# Side-chain replacements in a minibinder against a bacterial PIN domain-containing protein

The target was a bacterial PIN domain-containing protein.

Target sequence: MELIDTNIILRYLVNDDDNFYNKAKNILKEAEIGKRKIQVKVVVIAECCYVLESFYKKSKEEIASAMEVFLSQRWLKVEDRSALLSMWNNFRQNLHFVDCYLLALAGTNKYKIITFDKELNKKSEANN

Starting binder: SSEKEAMILVRKIFRVMKSGKFTKKVAKEYIKELEELIKKNKKDKEIVKSLKYFIKFVEKIIAMQ

Modelled complex:
């Protein structure tokens, strides 16, 4: 089992250097055909989202759409897959990444969120 | 540039998070560094907004612990 790091995902999504893009694409292709087993951690996705928005100036819509496509690849072992796949509509609505993730995790696992954050508490109650 | 300086610090903080060495004490030190970077770059409204967003990220992470 291998952990994919942020720069590999970024090179694949942005494709600003053909050599690095082709290397990243090949790594993901090897996972697709079963030659590698790749895990995707939530902290790596958080870093991708920050870098895409702040450095590459991507919109929240662009980021959410790219992540939905990327994380849907069934040959990737995605940490908290159900939560990480279902958080993007809240992200489009400009909720903070961590709040989006916590709301998705609570919703998919029927957890109650305990928080002093008034906005997060209000959102979690709307989800039941 | 202010953008490069911000990215270097933010990427450093993510590296610490990935290593498992991101304690509340470490996080407080980084929040001070981020706040100093905001003061240094207060005229760059995009960088200030981005760094304030990231401070919230750090605060939310340590609140989960």
């Amino acid at each position: 089992m291998e952990l994919i790091d942020t720069n590999i995902i970024l090179r694949y999504l942005v494709n600003d250097d053909d050599n690095f893009y082709n290397k990243a694409k090949n790594i993901l292709k090897e996972a697709e055909i079963g030659k590698r087993k790749i895990q995707v951690k939530v902290v790596v996705i958080a870093e991708c989202c920050y870098v895409l928005e702040s450095f590459y100036k991507k919109s929240k819509e662009e980021i959410a759409s790219a992540m939905e496509v990327f994380l849907s690849q069934r040959w990737l072992k995605v940490e908290d897959r159900s939560a990480l796949l279902s958080m993007w509509n809240n992200f489009r609505q400009n909720l903070h990444f961590v709040d989006c993730y916590l709301l998705a995790l609570a919703g998919t696992n029927k957890y109650k969120i305990i928080t002093f954050d008034k906005e997060l508490n209000k959102k979690s109650e709307a989800n039941n | 540039s202010s953008e490069k300086e911000a990215m270097i610090l933010v990427r450093k903080i993510f590296r610490v998070m990935k290593s498992g060495k991101f304690t509340k004490k470490v996080a407080k030190e980084y929040i001070k560094e981020l706040e100093e970077l905001i003061k240094k770059n207060k005229k760059d409204k995009e960088i200030v907004k981005s760094l304030k967003y990231f401070i919230k990220f750090v605060e939310k992470i340590i609140a989960m612990q």

All structures and outcomes were computed, and none was confirmed by experiment.

## Round 1: p.Phe57Ile

Carrying p.Phe57Ile, the binder was predicted to interact far more weakly than the parent, here the starting design. In helix 3, Phe57 had packed against target Ala46, His96 and Val98, with a backbone hydrogen bond to His96. Isoleucine only grazed target Tyr50, suggesting that its shorter, branched side chain could not fill the site.

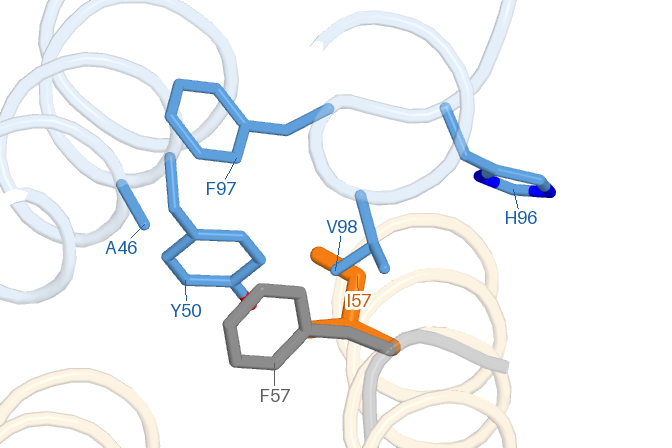
The p.Phe57Ile site with target Ala46, His96 and Val98 (old side chain gray, new orange, target blue). Throughout, dashed lines are the polar contacts of just the one model drawn; the text goes by what most predictions agree on, which may be fewer bonds.

## Round 2: p.Leu51Ala

The sequence containing p.Leu51Ala was predicted to bind much more loosely. Leu51, in helix 3, had only brushed target Tyr50, and alanine made no lasting contact. Binder Lys18 and Glu46 also lost polar contacts, so the leucine may have supported the fold that positioned them.

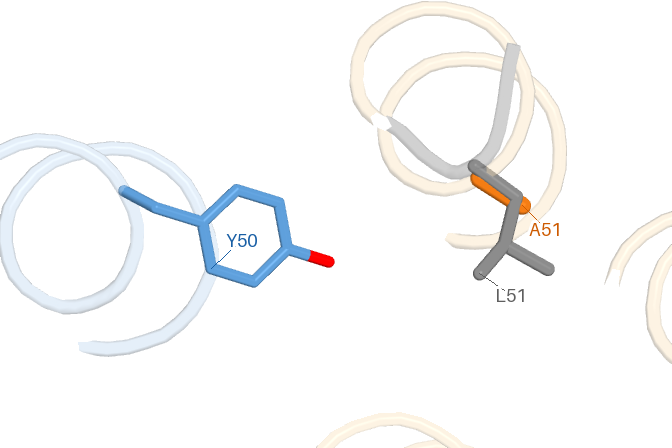
The p.Leu51Ala site with target Tyr50.

## Round 3: p.Lys18Leu

With p.Lys18Leu, predicted binding went down. In helix 1, Lys18 had formed salt bridges with target Asp5 and Glu47 and a hydrogen bond with Thr6. Leucine packed against target Lys41 and Val44 instead. Although binder Arg11 acquired a bridge to Asp5, this acidic patch apparently favored a charge at position 18.

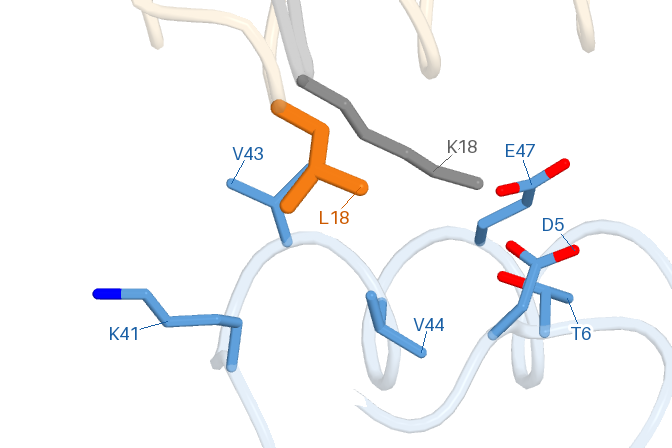
The p.Lys18Leu site with target Asp5, Thr6, Lys41, Val44 and Glu47.

## Round 4: p.Phe14Asn

Variant p.Phe14Asn showed a large loss of predicted affinity. From helix 1, Phe14 had lain against target Val43, Ala46, Glu47 and Tyr50. The variant could not be placed reliably on the target, plausibly because a small amide could not replace that broad nonpolar surface.

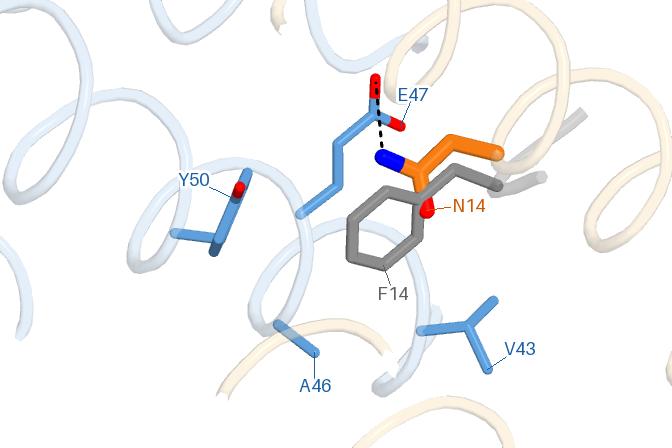
The p.Phe14Asn site with target Val43, Ala46, Glu47 and Tyr50.

## Round 5: p.Arg15Gln

For this binder, p.Arg15Gln helped predicted binding, and the variant became the parent. Arg15, in helix 1, had no persistent target contact, while glutamine just reached target Asp5. The salt bridge from binder Glu46 to target Lys57 disappeared. These changes did not explain the gain.

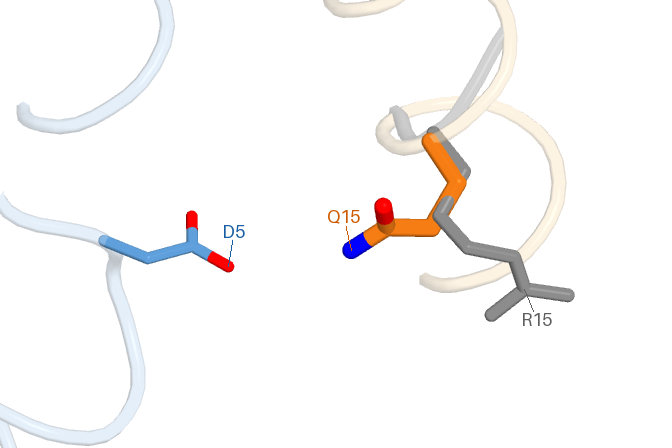
The p.Arg15Gln site with target Asp5.

## Round 6: p.Met17Lys

The modeled complex suggested that p.Met17Lys greatly loosened binding. Met17, in helix 1, had rested on target Val43, whereas the lysine variant had no dependable binding geometry. A charge may have been poorly tolerated in these nonpolar surroundings.

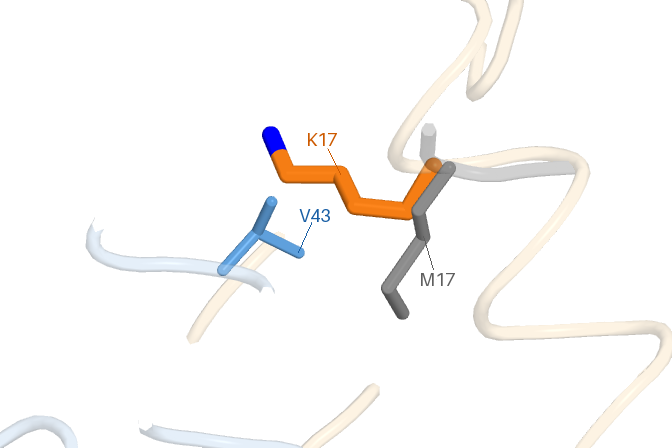
The p.Met17Lys site with target Val43.

## Round 7: p.Phe14Val

Carrying p.Phe14Val, the binder had a far weaker predicted interaction than the parent. As with asparagine, its placement was uncertain. Hydrophobicity alone therefore seemed insufficient: spanning target Val43 to Tyr50 probably required the ring's size.

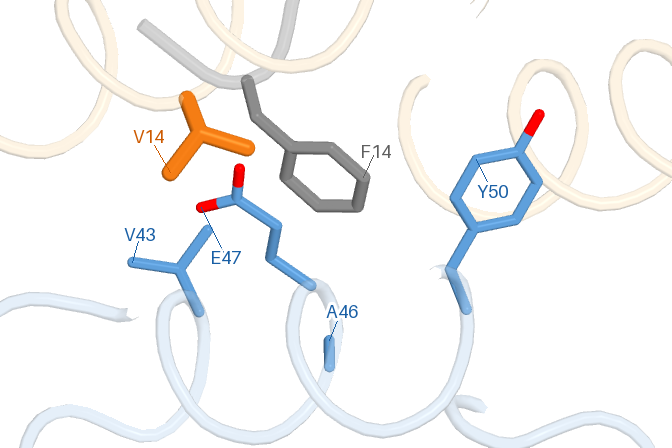
The p.Phe14Val site with target Val43, Ala46, Glu47 and Tyr50.

## Round 8: p.Lys60Asn

The sequence containing p.Lys60Asn was expected to bind much less tightly. In helix 3, Lys60 had packed along target His96, Val98 and Asp99 and formed salt bridges with Asp99 and Asp117. Asparagine, short and neutral, retained only Val98. Binder Tyr53 and Phe57 also lost backbone hydrogen bonds to target His96.

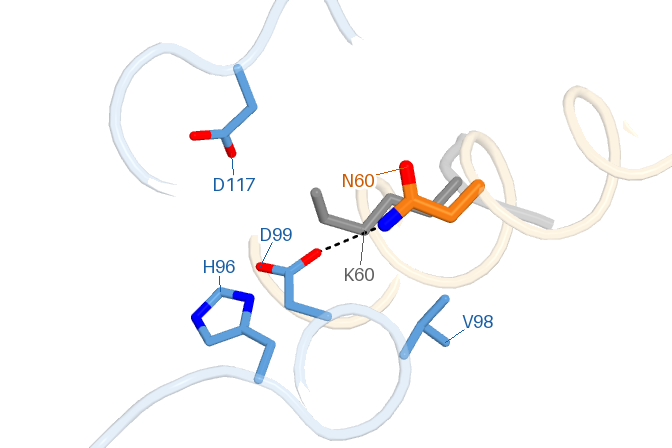
The p.Lys60Asn site with target His96, Val98, Asp99 and Asp117.

## Round 9: p.Lys60Trp

With p.Lys60Trp, predicted binding fell sharply. Tryptophan packed against target Val98, Tyr101 and Leu102, while binder Lys56 took over the bridges to Asp99 and Asp117. Binder Phe14, however, lost target Tyr50. Both replacements at position 60 suggested that the interface fitted best when this residue itself supplied the charge.

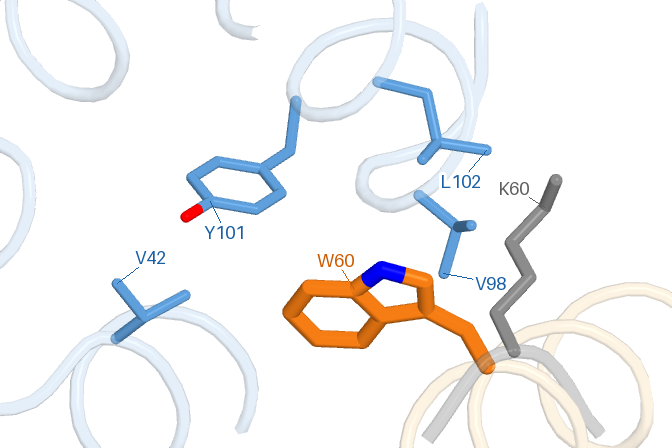
The p.Lys60Trp site, with the old binder overlaid on the new pose, showing target Val98, Tyr101 and Leu102.

## Round 10: p.Lys56Arg

Variant p.Lys56Arg lost predicted affinity. Both side chains at this helix 3 position were positively charged and made only marginal contact with target His96, leaving the decline unexplained.

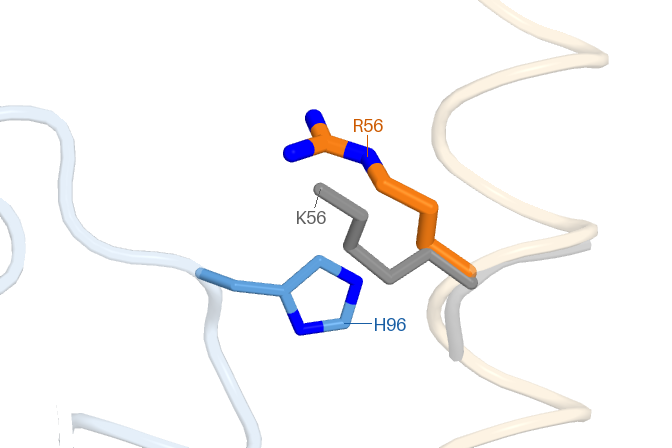
The p.Lys56Arg site with target His96.

## Round 11: p.Ile61Thr

For this binder, p.Ile61Thr was roughly neutral for predicted binding and was not retained. Ile61, in helix 3, had packed against target Val98, which the smaller threonine merely skimmed. That packing apparently contributed little.

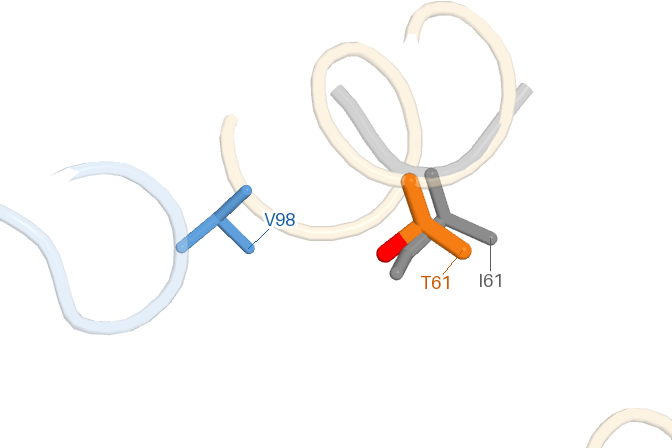
The p.Ile61Thr site with target Val98.

## Round 12: p.Phe57Trp

The model indicated that p.Phe57Trp loosened binding considerably. Tryptophan kept the packing against target Ala46 and His96 but lost Val98 and the backbone hydrogen bond, although binder Glu46 regained its bridge to target Lys57. Together with isoleucine, this implied a site shaped closely to phenylalanine.

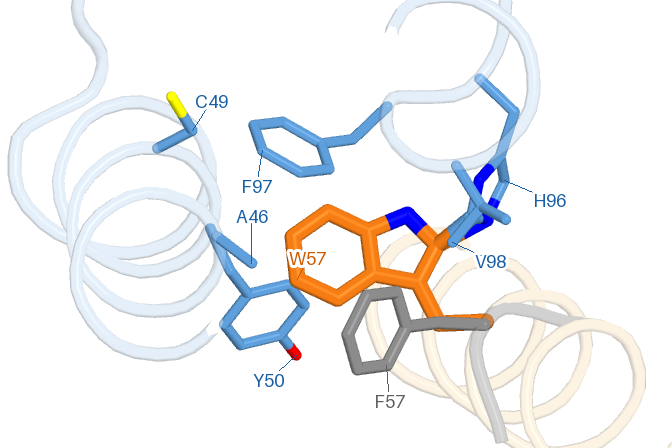
The p.Phe57Trp site with target Ala46, His96 and Val98.

## Round 13: p.Ser50Ala

Carrying p.Ser50Ala, the binder was predicted to interact far more strongly, and it became the parent. In helix 3, Ser50 had hydrogen-bonded to target Tyr50 and Ser54; alanine bonded to Tyr50 through its backbone.

Binder Ala6 now packed against target Phe55, and binder Glu46 replaced Glu3 as the partner of target Lys57. Binder Tyr53 exchanged hydrogen bonds to target His96 and Phe97 for one to Glu53. Alanine, which favors helices and has no hydroxyl to bury, may have allowed a better fit.

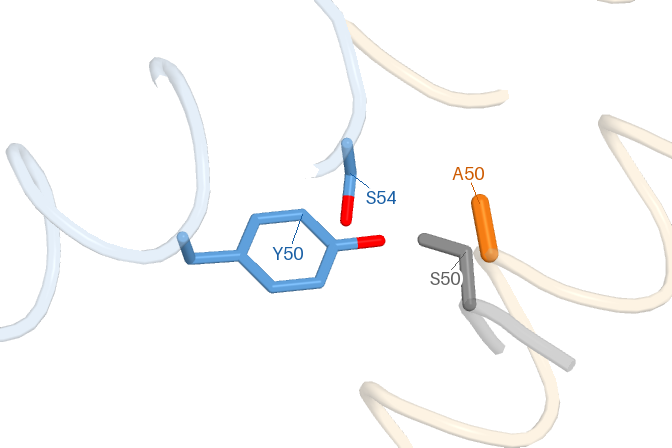
The p.Ser50Ala site with target Tyr50 and Ser54.

## Round 14: p.Glu36Ala

The sequence containing p.Glu36Ala had essentially unchanged predicted affinity, and the parent was kept. Neither side chain engaged the target from helix 2, consistent with a position outside the interface.

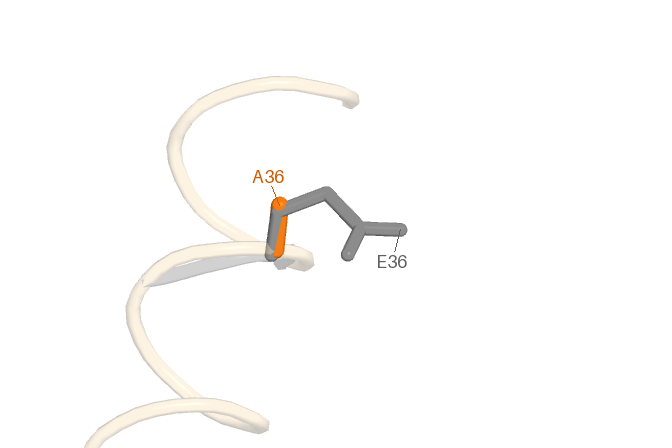
The p.Glu36Ala site, with no target residue near enough to be drawn.

## Round 15: p.Glu3His

With p.Glu3His, predicted binding declined. Both residues packed against target Phe55 at the start of helix 1, so the contacts offered no explanation. Losing a negative charge, often favorable at a helix N-terminus, may have contributed.

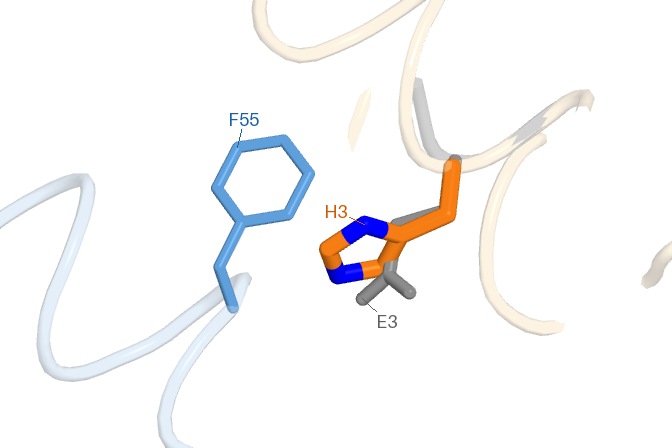
The p.Glu3His site with target Phe55.

## Round 16: p.Ala6Tyr

Variant p.Ala6Tyr suffered a large drop in predicted affinity. Ala6, in helix 1, had sat against target Phe55, but with tyrosine no trustworthy arrangement of the complex emerged. A space suited to a methyl group probably could not accommodate a ring.

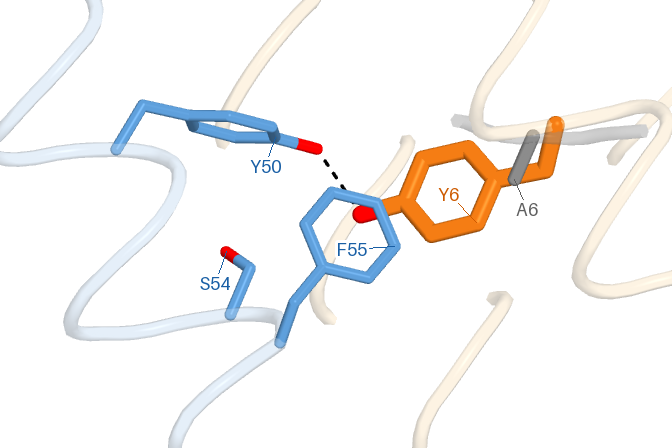
The p.Ala6Tyr site with target Tyr50, Ser54 and Phe55.

## Round 17: p.Ile61Phe

For this binder, p.Ile61Phe improved predicted binding and was carried forward. Isoleucine had packed against target Val98, whereas phenylalanine lightly touched both Val43 and Val98. Binder Lys18 gained packing against target Val44 and binder Met64 against Tyr101, while binder Met17 lost Val43. The ring may have acted indirectly, by repositioning its neighbors.

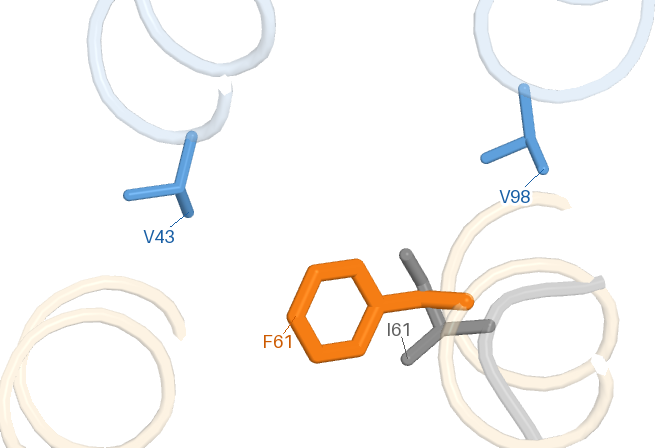
The p.Ile61Phe site with target Val43 and Val98.

## Round 18: p.Lys18Phe

Modeling suggested that p.Lys18Phe loosened binding. Phenylalanine kept target Val43 and Val44 and added Leu3 and Lys41, but gave up the polar bonds to Asp5, Thr6 and Glu47. As with leucine, nonpolar packing seemed unable to compensate.

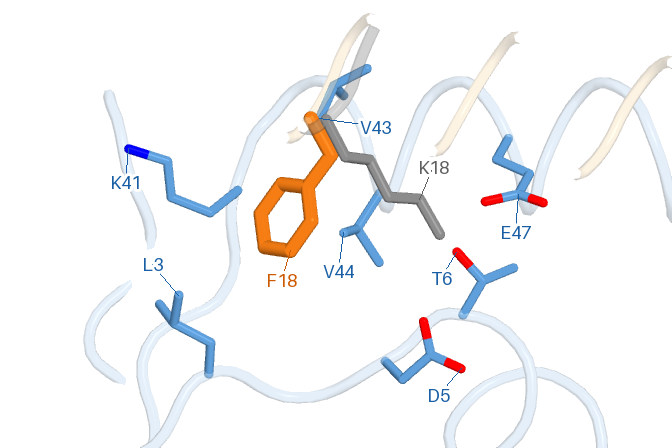
The p.Lys18Phe site with target Leu3, Asp5, Thr6, Lys41, Val43, Val44 and Glu47.

## Round 19: p.Phe61Asn

Carrying p.Phe61Asn, the binder was predicted to interact much more weakly than the parent. Asparagine kept only a glancing contact with target Val98, and binder Lys18 lost target Val44. Since threonine had matched isoleucine, polarity alone seemed an incomplete explanation; the loss of the ring's bulk and asparagine's low helix propensity may both have mattered.

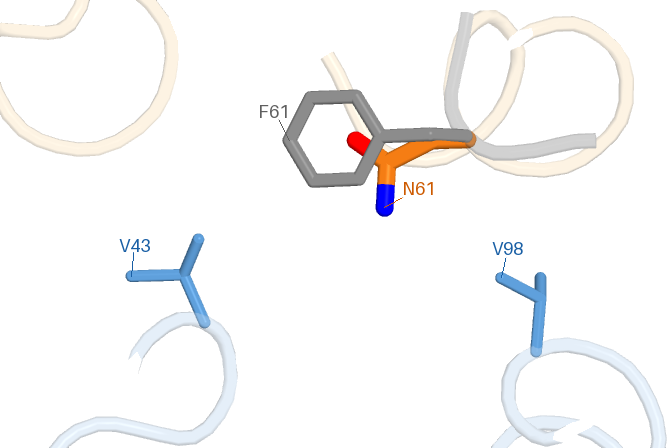
The p.Phe61Asn site with target Val43 and Val98.

## The final design and the target's preferences

The best design, p.Arg15Gln + p.Ser50Ala + p.Ile61Phe, had a confidently modeled interface and was predicted to bind far more strongly than the starting sequence.

Final binder: SSEKEAMILVRKIFQVMKSGKFTKKVAKEYIKELEELIKKNKKDKEIVKALKYFIKFVEKFIAMQ

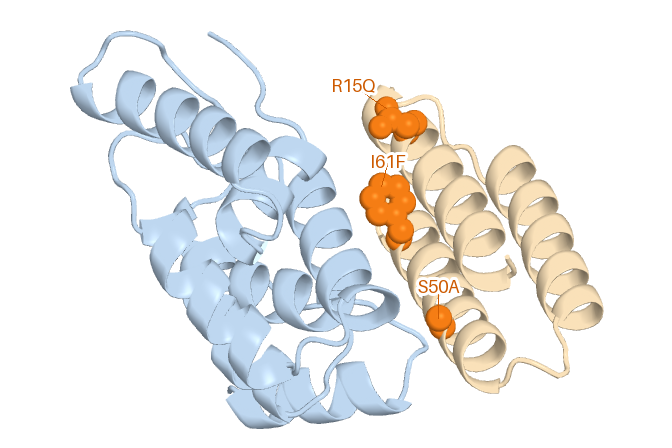
The final complex, with the target pale blue, the binder pale orange and the side chains that differ from the start as orange spheres.

The predictions favored an interface built on binder helices 1 and 3. Phenylalanine was preferred at position 14, against target Ala46, Glu47 and Tyr50, and at position 57, against target Ala46 and Val98. Lysines served the two acidic patches: binder Lys18 met target Asp5 and Glu47, and binder Lys60 met Asp99 and Asp117. Alanine suited binder positions 6 and 50, beside target Phe55 and Tyr50 respectively. Binder Glu3, Gln15, Met17, Leu51, Lys56 and Phe61 were also preferred to the alternatives tried, although their direct contacts explained this only partly, if at all.

The predictions disfavored shrinking binder Phe14, resizing Phe57, making Lys18 or Lys60 uncharged, adding bulk at position 6, placing lysine at 17, and trimming Leu51 or Phe61.